Fitting a nanobody to a four helix bundle protein

The starting design is a nanobody that lies across the helices and C-terminal tail of a four helix bundle protein from Cyanophyceae. Every structure and binding change here is a computed prediction, untested in the lab.

Target: MGGTPKTALPPQDRAASLTDQIRRSSRSVCANLAEAWRKRRYKAAFVAKLNDCEAEAAETQVWLTFAVKCQYLTVEEVRELYGNYNQILSGLVKMIINPDNWLLD

Starting design: EVQLVESGGGLVQPGGSLTLSCAASGFTFDADDMAWYRQAPGKKRELVAGIFSFGLAFYMDSVKGRFTISRDNAKNSVYLQMNSLRAEDTAVYYCAADVKRSGRLKEYWGQGTLVTVSS

In silico complex, binder last:
Amino acid sequence: MGGTPKTALPPQDRAASLTDQIRRSSRSVCANLAEAWRKRRYKAAFVAKLNDCEAEAAETQVWLTFAVKCQYLTVEEVRELYGNYNQILSGLVKMIINPDNWLLD
Amino acid sequence: EVQLVESGGGLVQPGGSLTLSCAASGFTFDADDMAWYRQAPGKKRELVAGIFSFGLAFYMDSVKGRFTISRDNAKNSVYLQMNSLRAEDTAVYYCAADVKRSGRLKEYWGQGTLVTVSS
């Protein structure tokens, strides 16, 4: 149980909670992105779903960071996945900044 | 001129696999966000999976974990690997590309390729 002791939850309960949060937020990124794609004729709806995708992707990275810091996962186990979320966030930012480039006519 | 040509459809048994291909021409890399749609008899055309030009892919819940979209930029091609096929996957599958024309994205479609999942 290396890392920072400070929560009311036992370490076992924190590991299970982090796993559930990672699973939920990563699935939510995919679902929100699919919905954003379907809303590309409506700029405000498109951008709103992209913002949801960005928030969930960033949240996933936060949970991955905590899992490593608490030694529930190793750096090796999360390195590729964390990097994949960096690529996701970069793409989302491009679309959020210039949404007109992705809207359908 | 934008052209999209699908291939790889056919008859397959439930639980089987197929790989669909979409050969693209007539547009630049910057305007080649790609998707697969499908239309079953009597149904509206629905999104199956998409892939952005920067490599990010996404899937509808009904196919997530069974289908994989990918692209090969050297061949200007997009693929849909379909595994664990079910009868409800029977449809005409269409490749679509979002190509920038006159300052806005326009959606272009292929002719479709039929996938039949049946005993």
């Amino acid at each position: 149980m290396g890392g920072t002791p400070k929560t009311a939850l036992p370490p076992q309960d924190r590991a299970a909670s982090l796993t559930d949060q990672i699973r939920r937020s990563s699935r939510s990124v995919c679902a929100n992105l699919a919905e954003a794609w379907r809303k590309r004729r409506y700029k405000a709806a498109f951008v709103a779903k992209l913002n949801d995708c960005e928030a969930e992707a960033a949240e996933t990275q936060v949970w991955l960071t905590f899992a490593v810091k608490c030694q529930y996962l190793t750096v090796e186990e999360v390195r590729e996945l964390y990097g994949n979320y960096n690529q996701i966030l970069s793409g989302l930012v491009k679309m959020i900044i210039n949404p007109d480039n992705w809207l359908l006519d | 001129e934008v052209q999209l040509v699908e291939s790889g459809g056919g008859l397959v048994q439930p639980g089987g696999s197929l790989t669909l291909s979409c050969a693209a021409s007539g547009f630049t890399f910057d305007a080649d966000d790609m998707a697969w749609y499908r239309q079953a008899p009597g149904k509206k055309r629905e999104l199956v999976a998409g892939i952005f030009s920067f490599g990010l892919a996404f899937y509808m819940d009904s196919v997530k974990g069974r289908f994989t979209i990918s692209r090969d930029n050297a061949k200007n091609s997009v693929y849909l690997q379909m595994n664990s096929l079910r009868a409800e996957d029977t449809a005409v599958y269409y490749c679509a590309a979002d190509v920038k024309r006159s300052g806005r994205l326009k959606e272009y479609w292929g002719q479709g390729t039929l996938v039949t999942v049946s005993s």

Numbering runs sequentially along each chain, without an antibody scheme. Binder D33, A35, L47, F52 and F58 surround target W37, and binder Y37 hydrogen-bonds to it. CDR2 also covers target L33, I88, G91 and M95, while CDR3 reaches target R40 and the tail. Each trial makes substitutions in the template, the best binder so far.

Problem 1. Binder D33 touches target W37, binder R104 forms a salt bridge with target D105, and binder L105 meets target W102 and D105. Would one anticipate weaker predicted binding with D33E, R104K and L105I?

Solution. Yes, predicted binding is weaker, and the template stays. The variant cannot be placed reliably, so contacts do not reveal which of these conservative substitutions is responsible.

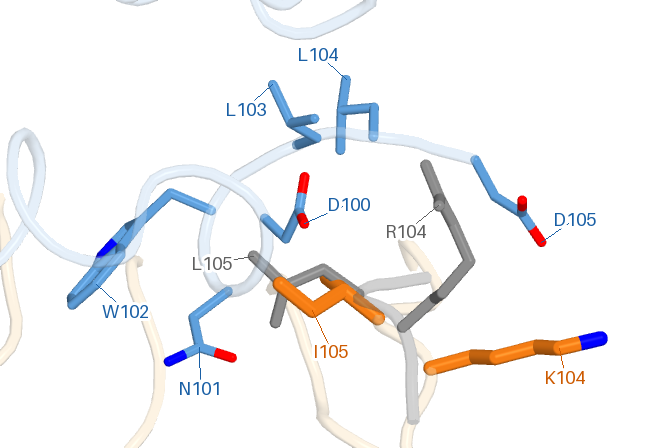
L105I and R104K, overlaid on the template's pose near target D100 through D105, with old side chains gray, new ones orange and target residues blue. Here and below, any dashes link polar atoms that lie close in one sampled model; a bond that most other predictions lack is treated as absent in the text.

Problem 2. Binder F52 lies against target W37, M95 and W102, and binder L105 also touches that last ring. Are F52R and L105Q bad news?

Solution. Yes, predicted binding suffers, and both are dropped. No dependable pose emerges, but polar side chains plausibly make poor partners for this greasy surface.

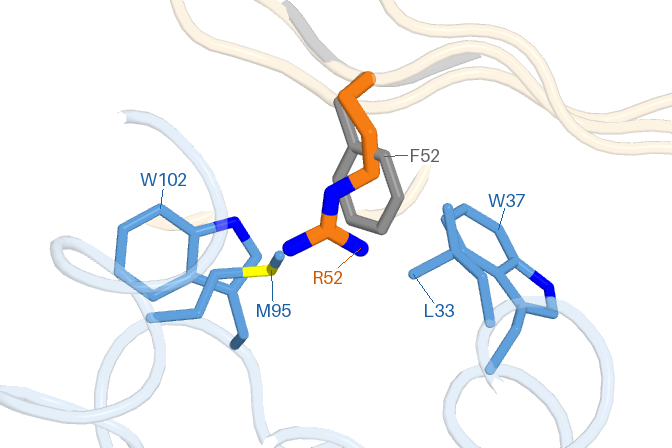
F52R, overlaid on the template's pose beside target L33, W37, M95 and W102.

Problem 3. Binder D33 and F52 flank target W37, and binder E107 rests on target L104. Do D33I, F52I and E107M give better predicted affinity than the template has?

Solution. No, predicted affinity is poorer, so the template stands. The pose is uncertain, though hydrophobic character alone seems insufficient at these positions.

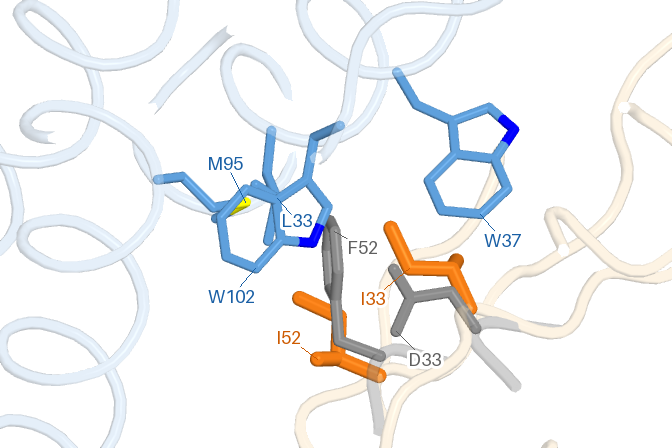
F52I and D33I, overlaid on the template's pose near target W37, M95 and W102.

Problem 4. Binder D33 sits against target W37. Should D33G go into an affinity-maturation round?

Solution. Yes, it is predicted to boost binding, and it enters the template. Glycine only grazes the ring. The benefit may come from removing a carboxylate that is costly to shield from water.

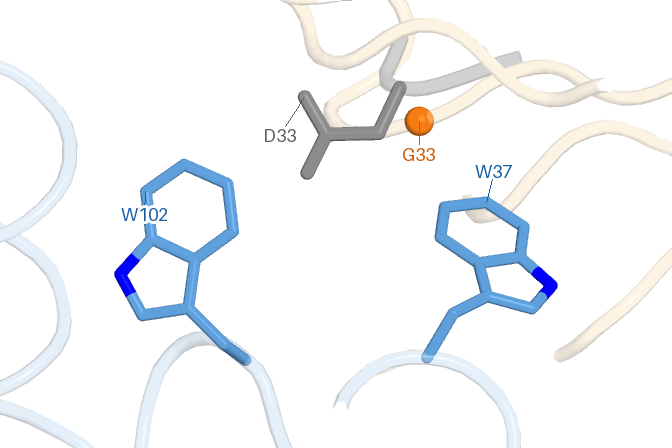
D33G beside target W37 and W102.

Problem 5. Binder D32 brushes target W102, and binder S53 has no lasting contact. How would you rate D32S with S53D?

Solution. Neutral, the prediction suggests, and neither is kept. Binder S32 is clear of the target, while binder D53 hydrogen-bonds to target W102. Packing shifts elsewhere, with binder F52 leaving target L33, so gains and losses may cancel.

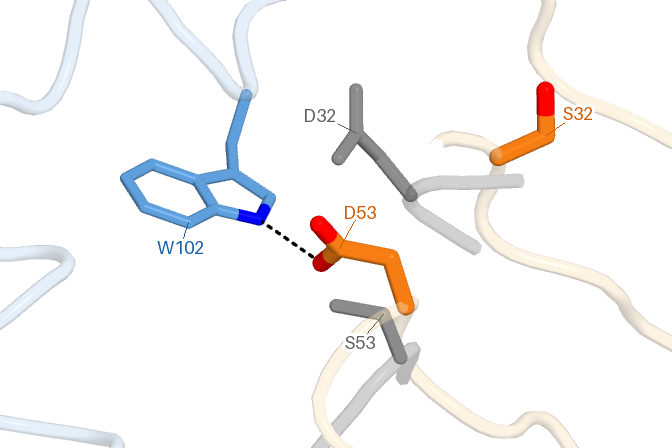
D32S and S53D near target W102.

Problem 6. Binder A35 touches target W37, binder F58 covers target L33, A34 and W37, and binder R104 now hydrogen-bonds to the backbone of target L104. Is a variant with A35M, F58K and R104Y expected to bind less well than the template?

Solution. Yes, it is expected to bind much less well, and all three are discarded. With no trustworthy pose, crowding at position 35 and lost aromatic packing at 58 are both possible causes.

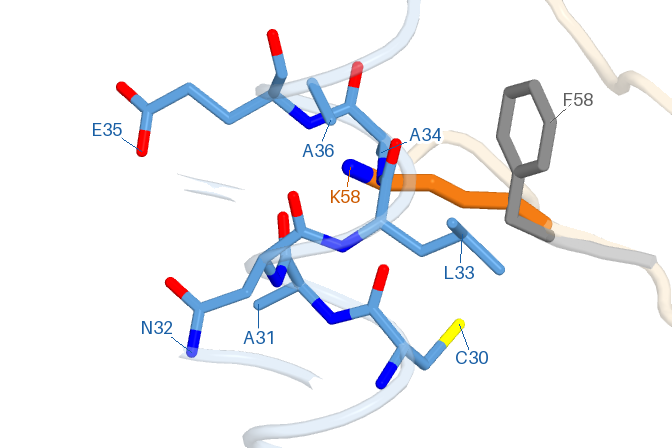
F58K, overlaid on the template's pose along target C30 through A36.

Problem 7. Binder F52 contacts target L33, W37 and M95, while binder R104 bonds to the tail's backbone. Are F52M and R104Y bad news?

Solution. Yes, computed binding falls, and the template is unchanged. The variant's placement is doubtful. Flexible methionine may replace a flat ring poorly, but R104Y could also be responsible.

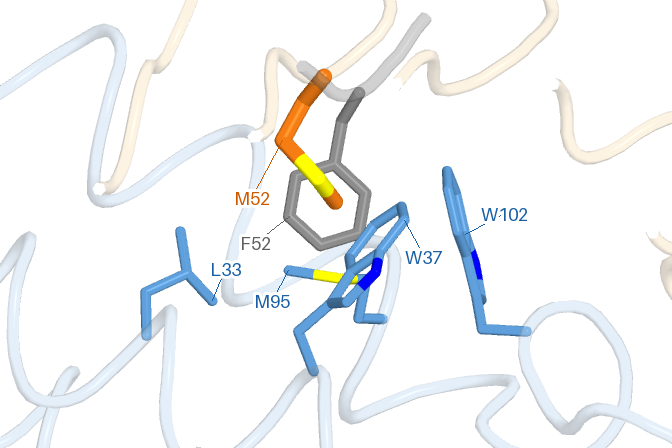
F52M among target L33, W37, M95 and W102.

Problem 8. The methyl group of binder A35 meets target W37. Does A35R give better computed affinity?

Solution. No, predicted affinity is far poorer, and alanine stays. No reliable pose results, but this lone substitution suggests that the space beside the ring cannot accept a long, charged side chain.

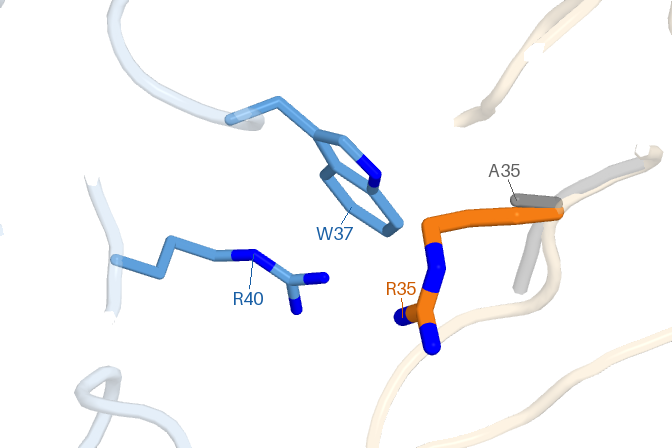
A35R, overlaid on the template's pose near target W37 and R40.

Problem 9. Binder S53 lacks a steady partner, binder F54 covers target G91 and M95, and binder R104 bonds to the backbone of target L104. Should S53D, F54I and R104K go forward?

Solution. Yes, modelled binding improves, and this becomes the template. Binder D53 hydrogen-bonds to target W102, binder I54 keeps the old ring's partners, and binder K104 touches target D105. Binder L56 also gains target G91 and L92, and binder F52 gains target F46. The smaller isoleucine may let CDR2 settle closer, though no substitution can be credited alone.

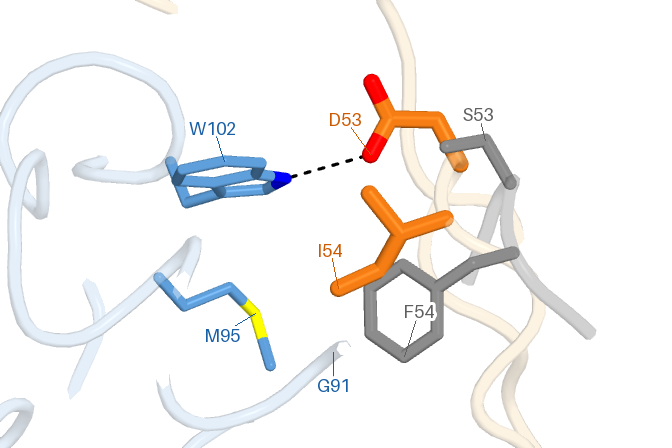
F54I and S53D beside target G91, M95 and W102.

Problem 10. Binder T28 and A31 make no steady contact, whereas binder F52 nestles among target L33, W37, F46, M95 and W102. How would you rate T28S, A31T and F52W?

Solution. Very harmful, by prediction, and none is kept. Binder S28 and T31 remain out of contact. Binder W52 gains target A36 but loses target L33 and F46, and binder L56 and Y59 lose packing too. The larger ring probably displaces CDR2.

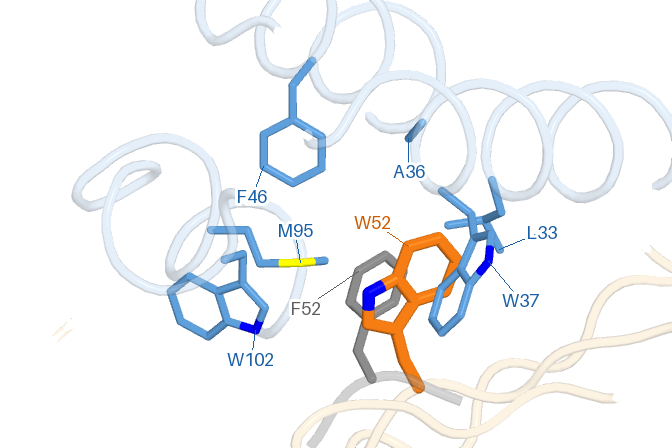
F52W among target L33, A36, W37, F46, M95 and W102.

Problem 11. Binder L56 covers target L33, I88, G91 and L92, binder Y59 touches target C30, and binder D98 pairs with target R40 and touches target L104. Would one anticipate a drop in modelled binding with L56N, Y59F and D98T?

Solution. No, modelled binding is comparable, and the template stays. Binder N56 hydrogen-bonds to the backbone of target I88, binder F59 retains target C30, and binder T98 hydrogen-bonds to target R40. These bonds may offset the lost packing and salt bridge.

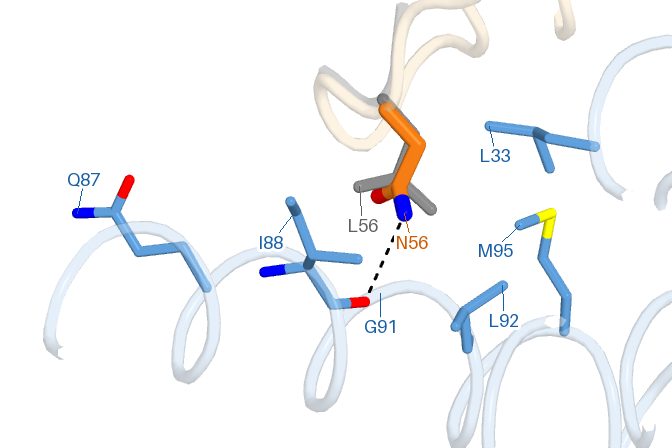
L56N near target L33, I88, G91 and L92.

Problem 12. Binder D30 has no steady contact, binder A57 grazes target L33, and binder K106 grazes target L104. Are D30S, A57T and K106R bad news?

Solution. No, good news: predicted binding rises, and all join the template. Contacts at binder positions 30 and 57 are unchanged, but binder R106 forms a salt bridge with target D105, a plausible though unisolated source of the gain.

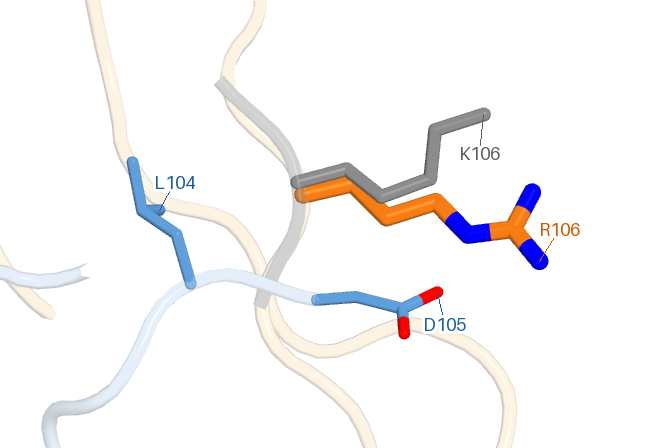
K106R beside target L104 and D105.

Problem 13. Neither D32 nor S102 of the binder steadily touches the target. Do D32S and S102E give better modelled affinity?

Solution. Yes, predicted affinity is better, and both are carried forward. Neither new residue makes lasting contact. Binder D98 gains target W37 and binder F52 loses target F46, which does not clearly explain the result.

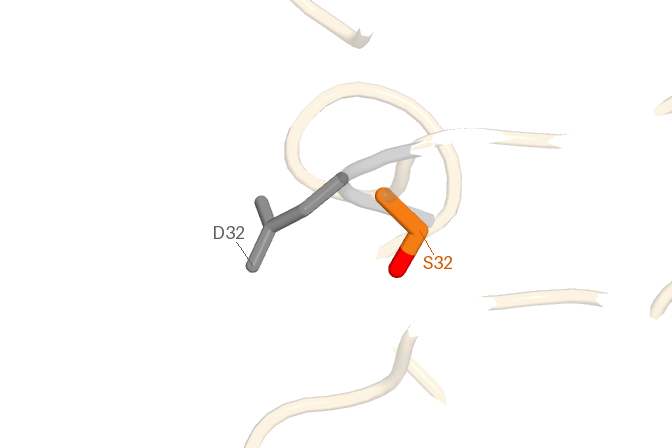
D32S, with no target residue close enough to be drawn.

Problem 14. Binder D53 hydrogen-bonds to target W102, and binder L56 spans target L33, I88, G91 and L92. Should D53S and L56T go forward?

Solution. No, they are predicted to undermine binding severely, and the pose becomes unreliable. Earlier templates manage with serine at 53, so suspicion falls on threonine, perhaps too short to pack like leucine or bond like asparagine. Both substitutions may contribute.

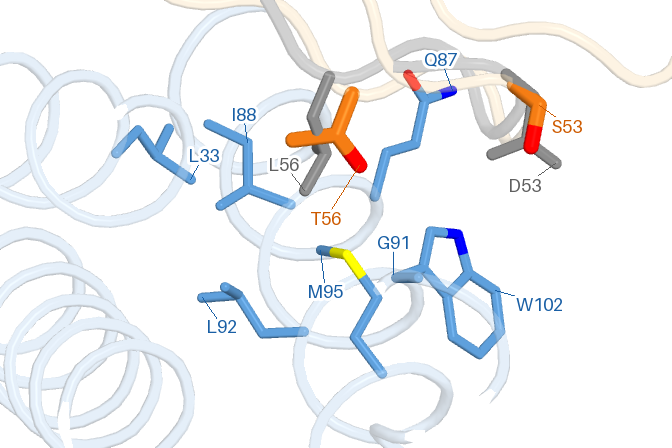
L56T and D53S near target L33, I88, L92 and W102.

Problem 15. Binder G33 skims target W37, binder D53 bonds to target W102, and binder L105 lies along target W102 through D105. How would you rate G33N, D53R and L105A?

Solution. Neutral, as computed, so the template remains. Binder N33 touches target W37 and W102, while binder R53 rests on target W102 and bonds to the backbone of target N101. Binder A105 loses some packing but keeps the backbone hydrogen bond to target D105. The new contacts may compensate for the missing leucine.

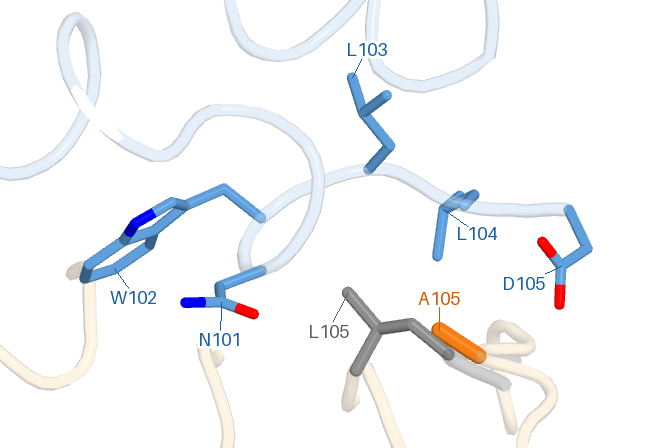
L105A alongside target N101 through D105.

Problem 16. Binder I54 meets target G91 and M95, binder F58 covers target L33, A34 and W37, and binder E107 forms a salt bridge with target R40. Is a variant with I54Q, F58Y and E107V expected to bind less tightly than the template?

Solution. Yes, predicted binding is far weaker, and all are rejected. No convincing pose is found. Added polarity on a hydrophobic surface and the lost charge pair could each matter.

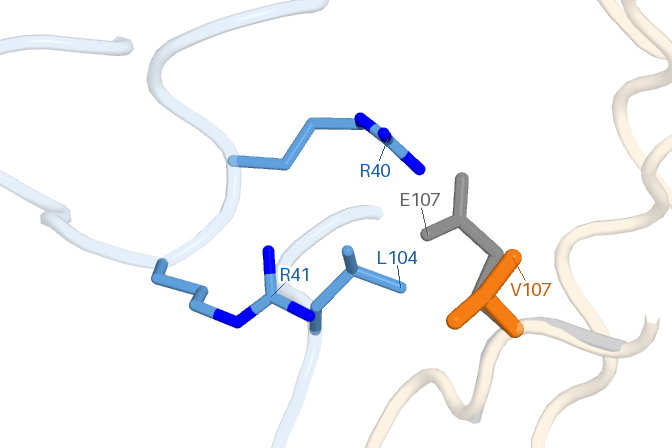
E107V, overlaid on the template's pose near target R40, R41 and L104.

The best design comes from trial 13 and carries D30S, D32S, D33G, S53D, F54I, A57T, S102E, R104K and K106R. It is predicted to bind far better than the start, with a confidently modelled interface.

Final design: EVQLVESGGGLVQPGGSLTLSCAASGFTFSASGMAWYRQAPGKKRELVAGIFDIGLTFYMDSVKGRFTISRDNAKNSVYLQMNSLRAEDTAVYYCAADVKREGKLREYWGQGTLVTVSS

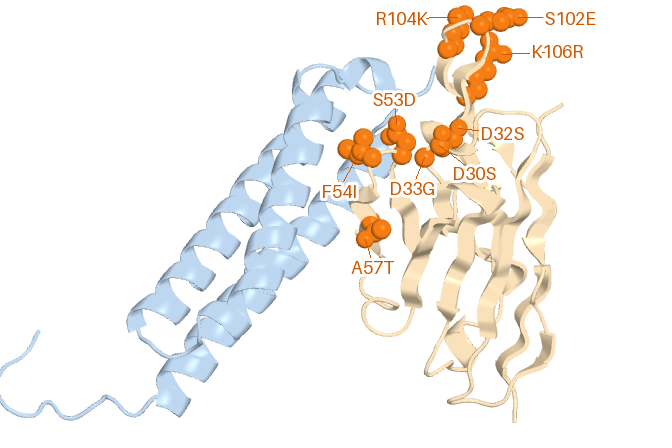
The final complex, with the target pale blue, the binder pale orange and side chains that differ from the start as orange spheres.

The predictions favor a snug pocket around target W37, built from binder A35, Y37, L47, F52 and F58. Keep position 35 small, and prefer glycine to aspartate at 33, where neutral asparagine also seems tolerated. Keep phenylalanine at 52 and 58: every variant replacing either fares worse, although each carries other substitutions.

Over target I88, G91, L92 and M95, the predictions favor binder isoleucine at 54 and leucine at 56, with binder D53 bonding to target W102 nearby. Asparagine at 56 and arginine at 53 appear acceptable in combination with other changes, while threonine at 56 and glutamine at 54 are suspect.

In CDR3, they favor acidic residues at 98 and 107 facing target R40, with the backbone of binder 105 and an arginine at 106 holding target D105. Above all, they argue against crowding the pocket around target W37 or putting charge into it.